# Antibody substitutions against a bacterial DUF6881 domain

Target, a bacterial DUF6881 domain-containing protein: MSQARSYLRVEWVHDFATEPVMLYSELDDEMWELRKVEVFRNGTAGCADQNGRTGDTKLSKEPLPSIEEIGADPQFKPVEIGADEFEKIWTQYAS

Starting antibody Fv: VH: QVQLKESGPGLVAPSQSLSITCTVSGFHLMLSPISWIRQPPGKGLEWLGVIWSGGSTFYNSAFLSRLSISKDNSKSQVFLKMNSLQTDDTAIYYCVRLTEGGLLVWGAGTTVTVSS VL: DVLMTQTPLSLPVSLGDQASISCRSSQSLLNSQGNNLLEWYLQKPGQSPQLLIYKASNRASGVPDRFSGSGSGTDFTLKINRVEAEDLGLYYCFQSVSLPMTFGGGTKLEIK

The predicted pose of the binder on its target:
């Protein structure tokens, strides 16, 4: 059977032009990023998976913190999302 | 409690390389950009560069060929490397947590003296 | 690069005076969200800089209300309504709207 996957959307509240405002992660059962989309304030995005990346976006070289740990800082608004929401965003920006 | 602490070599000979380690606590380095800033004796603040939460970097062009910033999120450490030091690179070096409210939390700084 | 020009370079005062420091930028500091990404820092002798004002006019936590920031676009002012001994030191403006981020040259607030 396939390993369980989870999906995370993180809104990041800031005024930087160069940090993403929305981050989407596909995670394995140990919280390693398998795919990632970073959306910037001007509507551009960076994408990454095991095969390559666009822009400066990179898969994490370590497991992500838990959703509770991420949300402990009020700049971040993490939400667990479904695969359909992630796939929509991936298809939109990774093609 | 958010804290940043710089640890550097103190004294460095001209033409050698500088390495400074910034150890952070009270926040996840994966979630925070870090800037490096220096202050030469009796002079103003100079912004050196930033490492963004995802690990990408931007360097002040005055230092681009000599400067490298990297990090190890699992060790909560950010690293500054500067090559080809000269005496005018003598300064206090700071690592600083960058937030939406600005350069919010500064390390205490570490003094680096470049002298033969 | 965005050039940040502070005036005056040295500002001698008596305790209780009002002090005013100007920062001018070579480009607008207004971002697409309508915020001026201009900050003011105080460096007291022997200490690291500390944030006073962010987004041109917002006081950072714990900063006394005698500090106020104003201005927009390219012209910014920090005012200290009634200078106290603890306010003496070096003041810097800083912009984070464009890379590289840049500081002003500094203003030394000192006793006459």
């Amino acid at each position: 059977m396939s390993q369980a996957r989870s999906y995370l959307r993180v809104e990041w509240v800031h005024d930087f032009a160069t940090e993403p405002v929305m981050l989407y992660s596909e995670l394995d059962d140990e919280m390693w990023e398998l795919r990632k989309v970073e959306v910037f304030r001007n509507g551009t995005a960076g994408c990454a998976d095991q095969n390559g990346r666009t822009g400066d976006t990179k898969l994490s070289k370590e497991p992500l913190p838990s959703i509770e740990e991420i949300g402990a800082d009020p700049q971040f608004k993490p939400v667990e999302i479904g695969a359909d929401e992630f796939e929509k965003i991936w298809t939109q920006y990774a093609s | 409690q958010v804290q940043l602490k710089e640890s550097g070599p103190g004294l460095v000979a001209p033409s050698q390389s500088l390495s400074i380690t910034c150890t952070v606590s009270g926040f996840h380095l994966m979630l925070s950009p870090i800037s490096w800033i220096r202050q030469p004796p009796g002079k103003g603040l100079e912004w050196l560069g930033v490492i963004w939460s995802g690990g990408s970097t931007f360097y002040n062009s005055a230092f681009l060929s000599r400067l490298s910033i990297s990090k190890d999120n699992s060790k909560s450490q950010v690293f500054l490397k500067m090559n080809s030091l000269q005496t005018d690179d003598t300064a206090i070096y700071y690592c600083v947590r960058l937030t939406e409210g600005g350069l919010l939390v500064w390390g205490a700084g570490t003094t680096v003296t470049v002298s033969s | 690069d965005v050039l940040m020009t502070q005036t005056p370079l040295s500002l001698p005062v008596s305790l209780g005076d009002q002090a005013s420091i100007s920062c001018r930028s070579s480009q607008s500091l207004l971002n697409s969200q309508g915020n001026n990404l201009l900050e003011w820092y105080l460096q007291k002798p022997g200490q690291s800089p500390q944030l006073l004002i962010y987004k041109a006019s917002n006081r950072a936590s714990g900063v006394p209300d005698r500090f106020s920031g104003s201005g927009s676009g390219t012209d910014f002012t920090l005012k200290i309504n009634r200078v106290e001994a603890e306010d003496l030191g070096l003041y810097y403006c800083f912009q984070s709207v464009s890379l590289p981020m840049t500081f002003g040259g500094g203003t030394k607030l000192e006793i006459k």

The site is mostly loops, including stretches within target residues 14–19 and 58–65, with Trp12 and Phe76 on strands and Glu69 in a helix. Antibody residues carry H: (heavy) or L: (light) and are numbered sequentially along each chain; target residues have no prefix.

All structures and binding effects here come from computation, not experiment. Each round alters the template, the best design so far, which initially has no reliably modelled position on the target.

## Round 1: H:p.His28Gln

H:His28, in CDR-H1, has no established contacts. What happens when glutamine replaces its ring?

Prediction: The variant is predicted to bind worse. Its placement remains uncertain, so contacts offer no explanation.

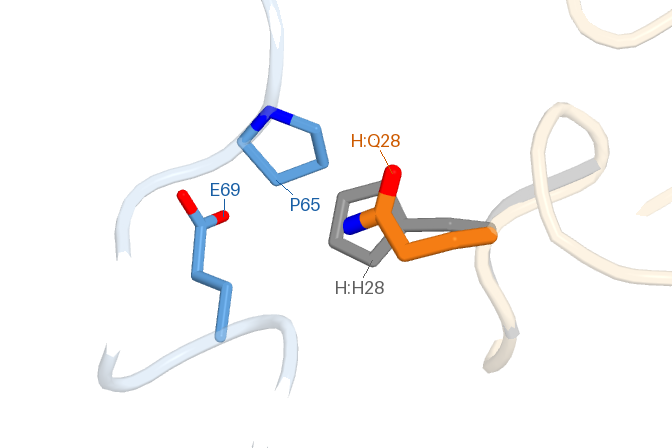
H:p.His28Gln near target Pro65 and Glu69, with the old side chain gray, the new one orange and target residues blue. These views use one predicted model apiece and draw its polar contacts as dashes; the text counts only contacts that most of the models share.

## Round 2: H:p.Ser53His

H:Ser53, in CDR-H2, also lacks known partners. How does a bulkier histidine fare?

Prediction: It is predicted to be tolerated, with essentially no change. The ring rests against Trp12 and Phe76, but these contacts bring no clear advantage, and the template keeps serine.

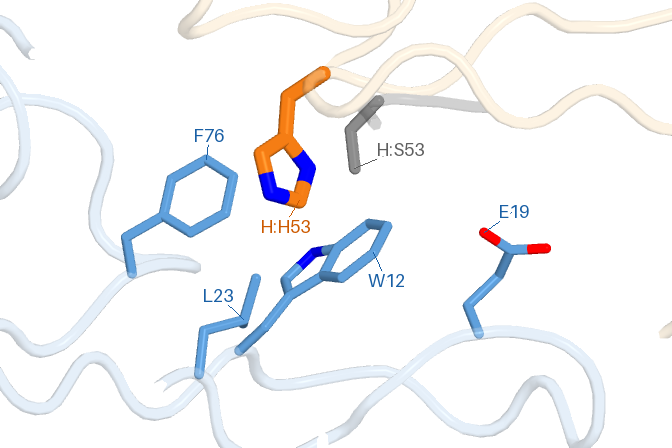
H:p.Ser53His with target Trp12, Glu19, Leu23 and Phe76.

## Round 3: L:p.Leu99Phe

No contacts can be assigned to L:Leu99 in CDR-L3. What does an aromatic replacement do?

Prediction: Phenylalanine underperforms in silico. With no dependable model of the complex, the cause is unclear.

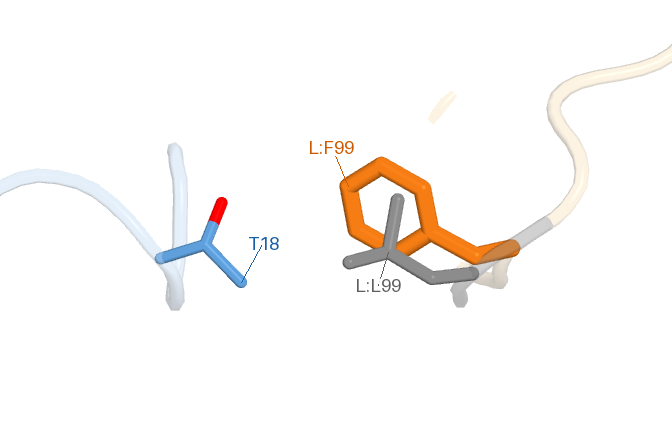
L:p.Leu99Phe beside target Thr18.

## Round 4: H:p.Met30Leu

The partners of H:Met30, in CDR-H1, are still undefined. How does branched leucine compare with flexible methionine?

Prediction: This is a predicted loss. The docking stays unresolved, leaving the result unexplained.

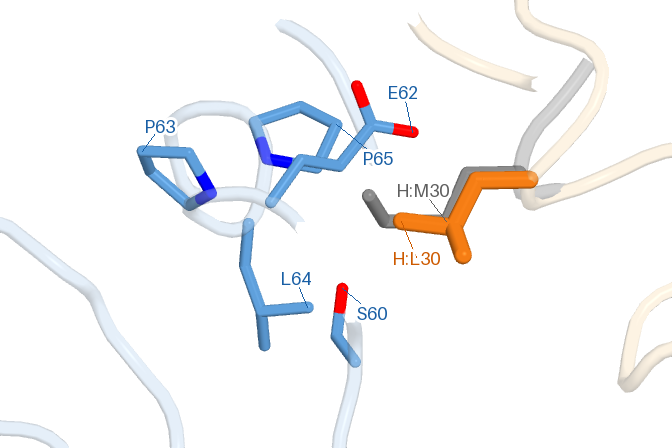
H:p.Met30Leu near target Glu62, Pro63 and Pro65.

## Round 5: H:p.Glu100Ser

H:Glu100, in CDR-H3, has no reliable contacts either. What follows from exchanging this acid for small, neutral serine?

Prediction: The variant is predicted to bind better and becomes the template. The antibody now has a credible placement, with serine just grazing His14, Asp15 and Phe16. Removing bulk, and a negative charge near Asp15, may let the loop approach.

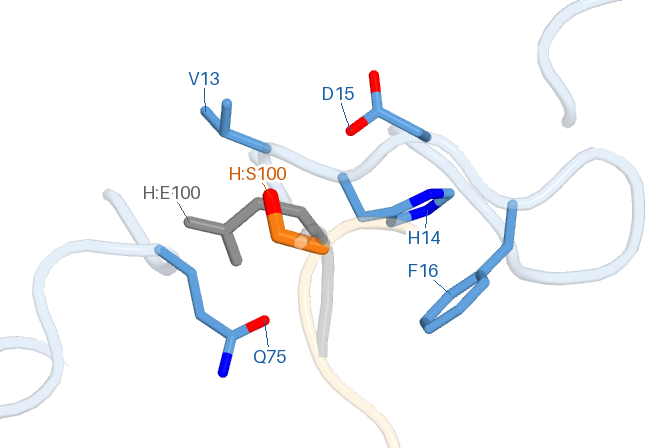
H:p.Glu100Ser with target His14, Asp15, Phe16 and Gln75.

## Round 6: H:p.Ser100Lys

H:Ser100 lightly brushes His14, Asp15 and Phe16. What if it becomes positively charged lysine?

Prediction: A large predicted loss follows, and the placement becomes uncertain again. Since both glutamate and lysine trail serine, small size probably matters more here than complementing Asp15's charge.

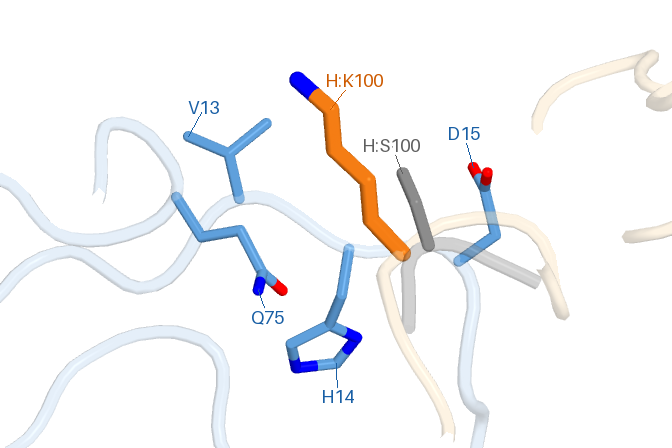
H:p.Ser100Lys with target His14, Asp15 and Gln75.

## Round 7: H:p.His28Phe

In the current template, H:His28 lies against Pro65. How does a nonpolar ring compare?

Prediction: Phenylalanine outperforms histidine in silico and is carried forward. It keeps the Pro65 contact and also reaches Glu69. Its hydrophobic face plausibly suits the proline ring and the carbon portion of the glutamate.

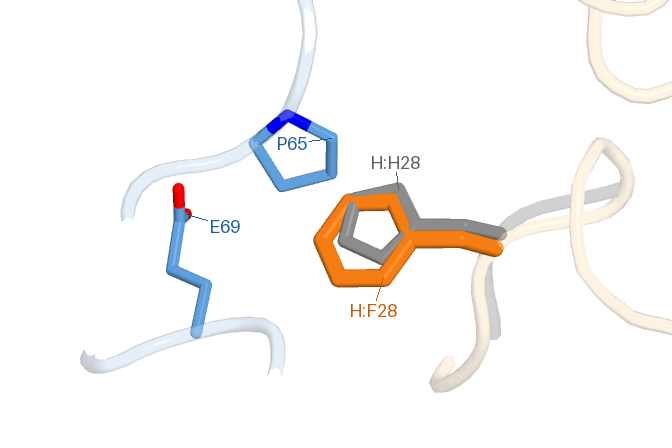
H:p.His28Phe beside target Pro65 and Glu69.

## Round 8: H:p.Phe28Asp

H:Phe28 covers Pro65 and Glu69. What does a short acid do here?

Prediction: Aspartate is predicted to be severely damaging, and no trustworthy complex emerges. It removes the ring and probably brings like charges together at Glu69.

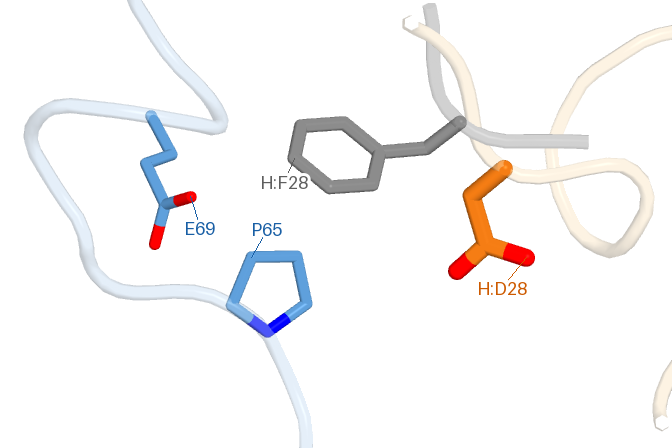
H:p.Phe28Asp beside target Pro65 and Glu69.

## Round 9: H:p.Leu31Lys

H:Leu31, in CDR-H1, nestles against Phe76. How does lysine fare in its place?

Prediction: The variant is predicted to bind far worse and loses its defined placement. Burying a charge against an aromatic surface probably costs more than lysine's carbon chain can repay.

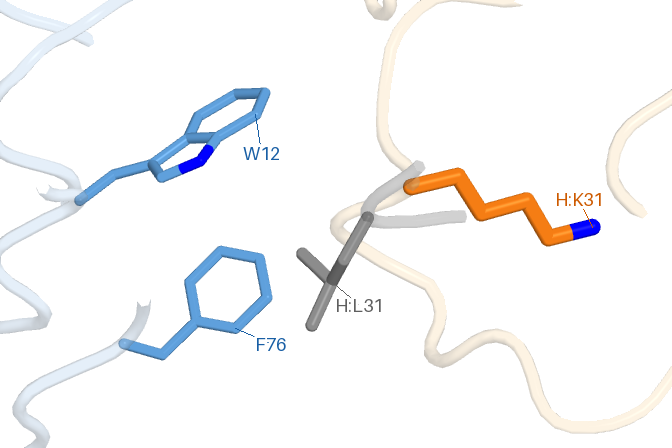
H:p.Leu31Lys with target Trp12 and Phe76.

## Round 10: L:p.Leu37His

L:Leu37, in CDR-L1, touches Asp15. What changes with polar histidine?

Prediction: Histidine underperforms in silico, although it keeps that contact and adds a hydrogen bond to Asp15. The bond may not compensate for stripping water from the polar ring.

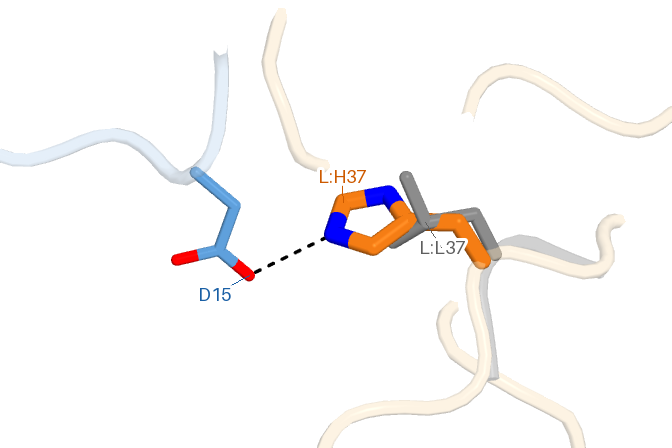
L:p.Leu37His beside target Asp15.

## Round 11: H:p.Leu98Ile

H:Leu98, in CDR-H3, presses against Phe16. What is the effect of its isomer, isoleucine?

Prediction: The result is a predicted loss. Isoleucine still meets Phe16, so the contacts do not explain it; branching closer to the backbone may fit less comfortably.

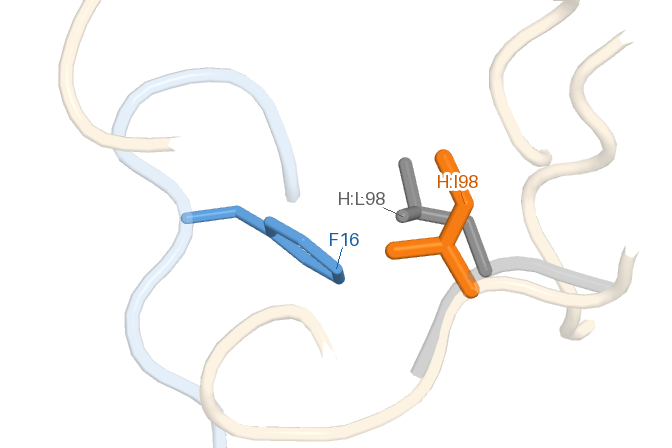
H:p.Leu98Ile beside target Phe16.

## Round 12: H:p.Trp52Tyr

H:Trp52, in CDR-H2, spans Phe16, Thr18 and Glu19. How does the smaller aromatic tyrosine compare?

Prediction: Tyrosine is predicted to bind much worse. It retains Thr18 and Glu19 and hydrogen-bonds to Thr18, while H:Asn73 newly touches Glu62. However, it no longer reaches Phe16, suggesting that tryptophan's broad hydrophobic coverage is worth more than those additions.

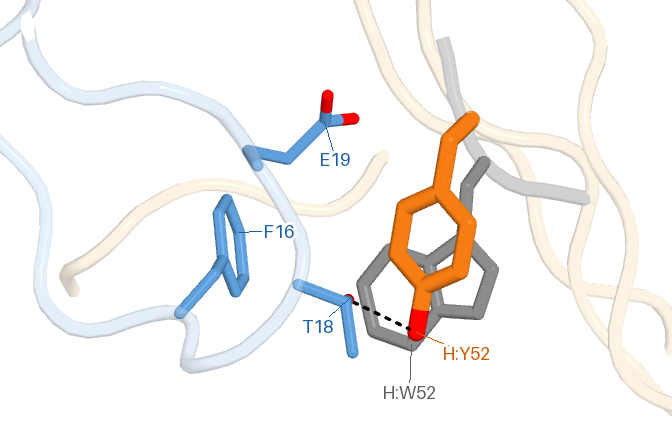
H:p.Trp52Tyr with target Phe16, Thr18 and Glu19.

## Round 13: H:p.Leu98Lys

H:Leu98 has Phe16 as its partner. What happens with a long, charged side chain here?

Prediction: Lysine is predicted to be highly damaging, leaving the antibody without a convincing position. Its charge is probably ill suited to this nonpolar contact.

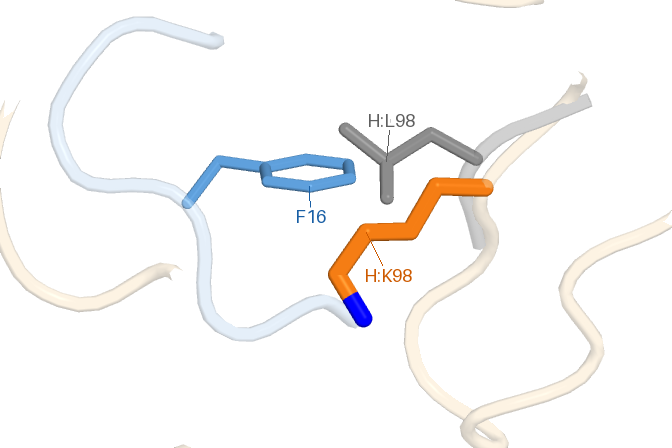
H:p.Leu98Lys beside target Phe16.

## Round 14: H:p.Phe28Tyr

H:Phe28 sits against Pro65 and Glu69. What does adding a hydroxyl to its ring do?

Prediction: Tyrosine is predicted to bind worse, despite keeping both partners and hydrogen-bonding to Glu69. That bond may merely replace bonds to water while constraining the ring. Every residue tried here is consistent with a preference for a nonpolar aromatic.

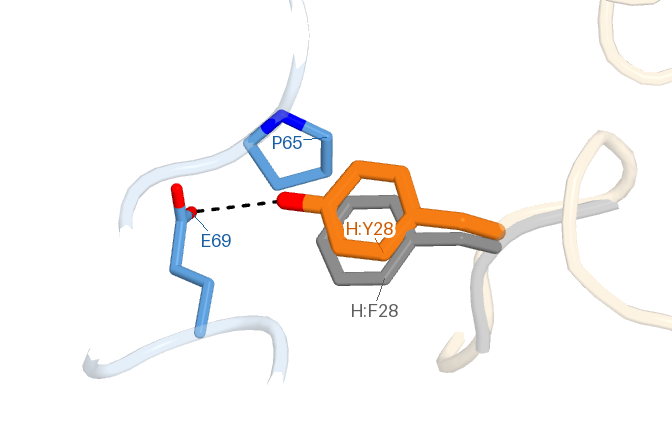
H:p.Phe28Tyr beside target Pro65 and Glu69.

## Round 15: H:p.Thr99Ile

H:Thr99, in CDR-H3, makes only glancing contact with Phe16. How does isoleucine, similarly branched but larger and nonpolar, fare?

Prediction: It gives a predicted gain and enters the template. Isoleucine settles against Gln75, and H:Ser100 gains a hydrogen bond to Asp15, although L:Gln33 stops packing against Arg41. The added hydrocarbon may seat the loop more snugly.

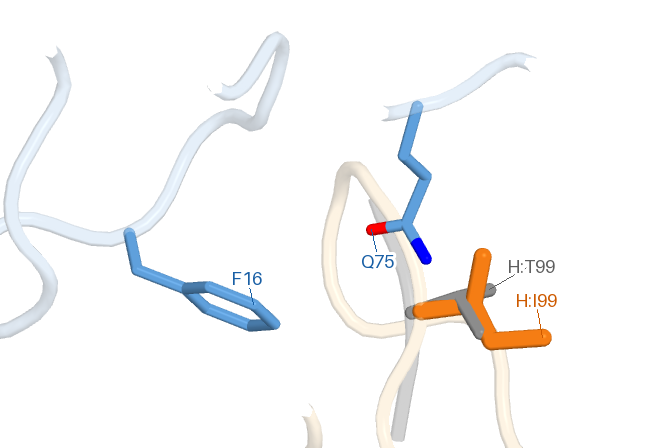
H:p.Thr99Ile with target Phe16 and Gln75.

## Round 16: H:p.Leu98Phe

H:Leu98 still adjoins Phe16. What comes of pairing that ring with another phenylalanine?

Prediction: The variant underperforms badly in silico, even though the Phe16 contact persists and L:Gln33 gains a hydrogen bond to Asp15. Contacts alone do not account for this. Together with isoleucine and lysine, it suggests a nonpolar space closely matched to leucine's shape.

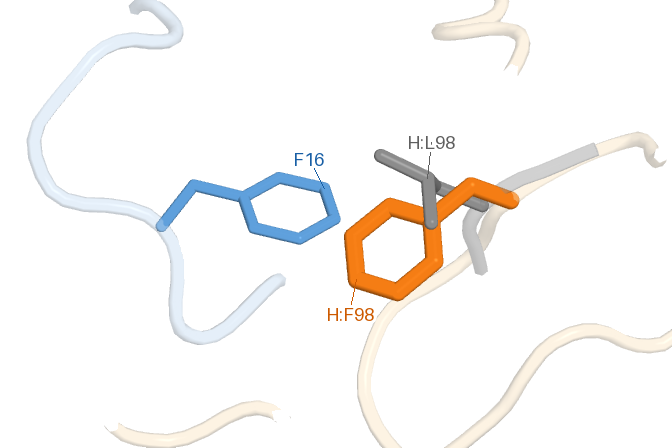
H:p.Leu98Phe beside target Phe16.

## Round 17: H:p.Leu103Lys

H:Leu103, in CDR-H3, makes no persistent contact with the target. What does lysine do here?

Prediction: Lysine is predicted to be tolerated, leaving binding about the same. It finds no lasting target partner either, so its charge probably remains in solvent. The template keeps leucine.

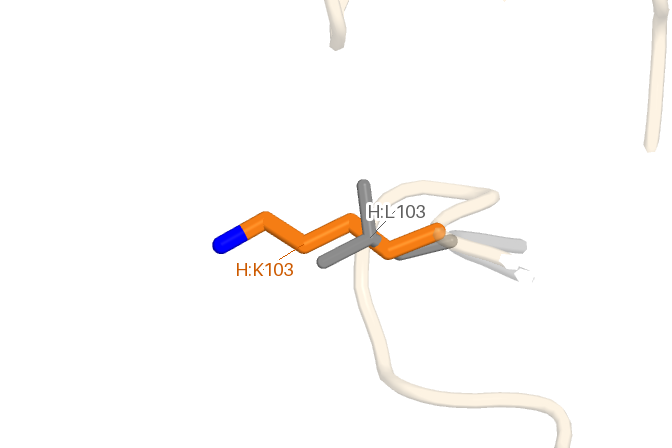
H:p.Leu103Lys, with no target residue near enough to be drawn.

## Round 18: H:p.Ser53Thr

H:Ser53 now touches Trp12 and hydrogen-bonds to Glu19 through both backbone and side chain. What does threonine's extra methyl group change?

Prediction: Threonine is predicted to be advantageous and is kept. It preserves those interactions and also packs against Glu19. Elsewhere, H:Pro33 gains contact with Glu19 and L:Gln33 again lies against Arg41. The methyl probably fills space without sacrificing the hydroxyl, which the histidine tried earlier lacks.

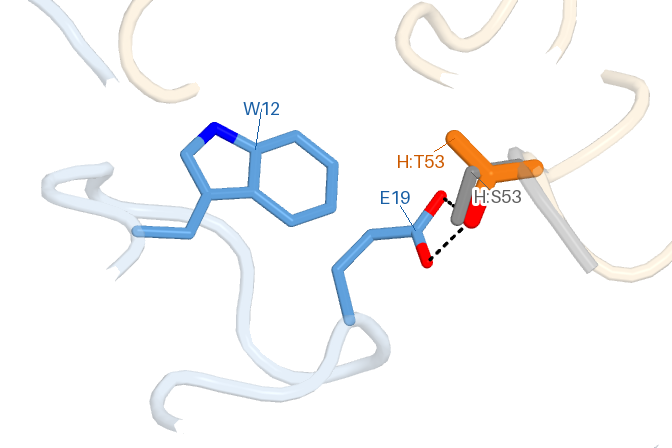
H:p.Ser53Thr with target Trp12 and Glu19.

## The final design

The best design overall carries H:p.His28Phe + H:p.Ser53Thr + H:p.Thr99Ile + H:p.Glu100Ser. It is predicted to bind far better than the starting antibody, with a confidently modelled interface.

Final sequence: VH: QVQLKESGPGLVAPSQSLSITCTVSGFFLMLSPISWIRQPPGKGLEWLGVIWTGGSTFYNSAFLSRLSISKDNSKSQVFLKMNSLQTDDTAIYYCVRLISGGLLVWGAGTTVTVSS VL: DVLMTQTPLSLPVSLGDQASISCRSSQSLLNSQGNNLLEWYLQKPGQSPQLLIYKASNRASGVPDRFSGSGSGTDFTLKINRVEAEDLGLYYCFQSVSLPMTFGGGTKLEIK

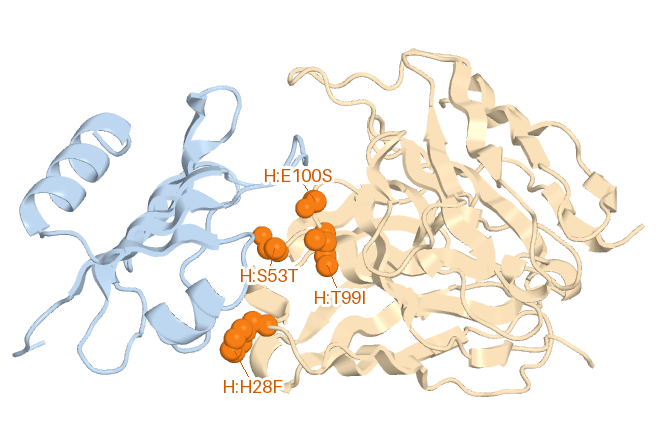
The whole final complex, with the target pale blue, the antibody pale orange and side chains that differ from the start as orange spheres.

## What this target wants

The predictions favor well-fitted nonpolar side chains at the main packing sites: H:Phe28 on Pro65 and Glu69, H:Leu31 on Phe76, H:Trp52 and H:Leu98 on Phe16, and H:Ile99 on Gln75. They also favor a small residue at H:100 and threonine at H:53, which combines packing with hydrogen bonds to Glu19. H:Met30 lies against Glu62 and Pro65, and H:Pro33 against Trp12, Phe16 and Glu19.

Polar contacts complete the modelled interface, although substitutions do not test them. H:Arg97 forms a salt bridge with Asp73, and the backbone of framework H:Ser74 hydrogen-bonds to Glu62. Asp15, flanked by L:Leu37, forms a salt bridge with L:Lys55 and hydrogen bonds with L:Asn35 and L:Gln33, which also bonds to Arg41.

The predictions argue against the charged residues tried at H:28, H:31, H:98 and H:100, and against reshaping H:Leu98 or shrinking H:Trp52. They also disfavor adding polarity to a packing residue for the sake of a hydrogen bond, which accompanies a predicted loss at H:28, H:52 and L:37 alike.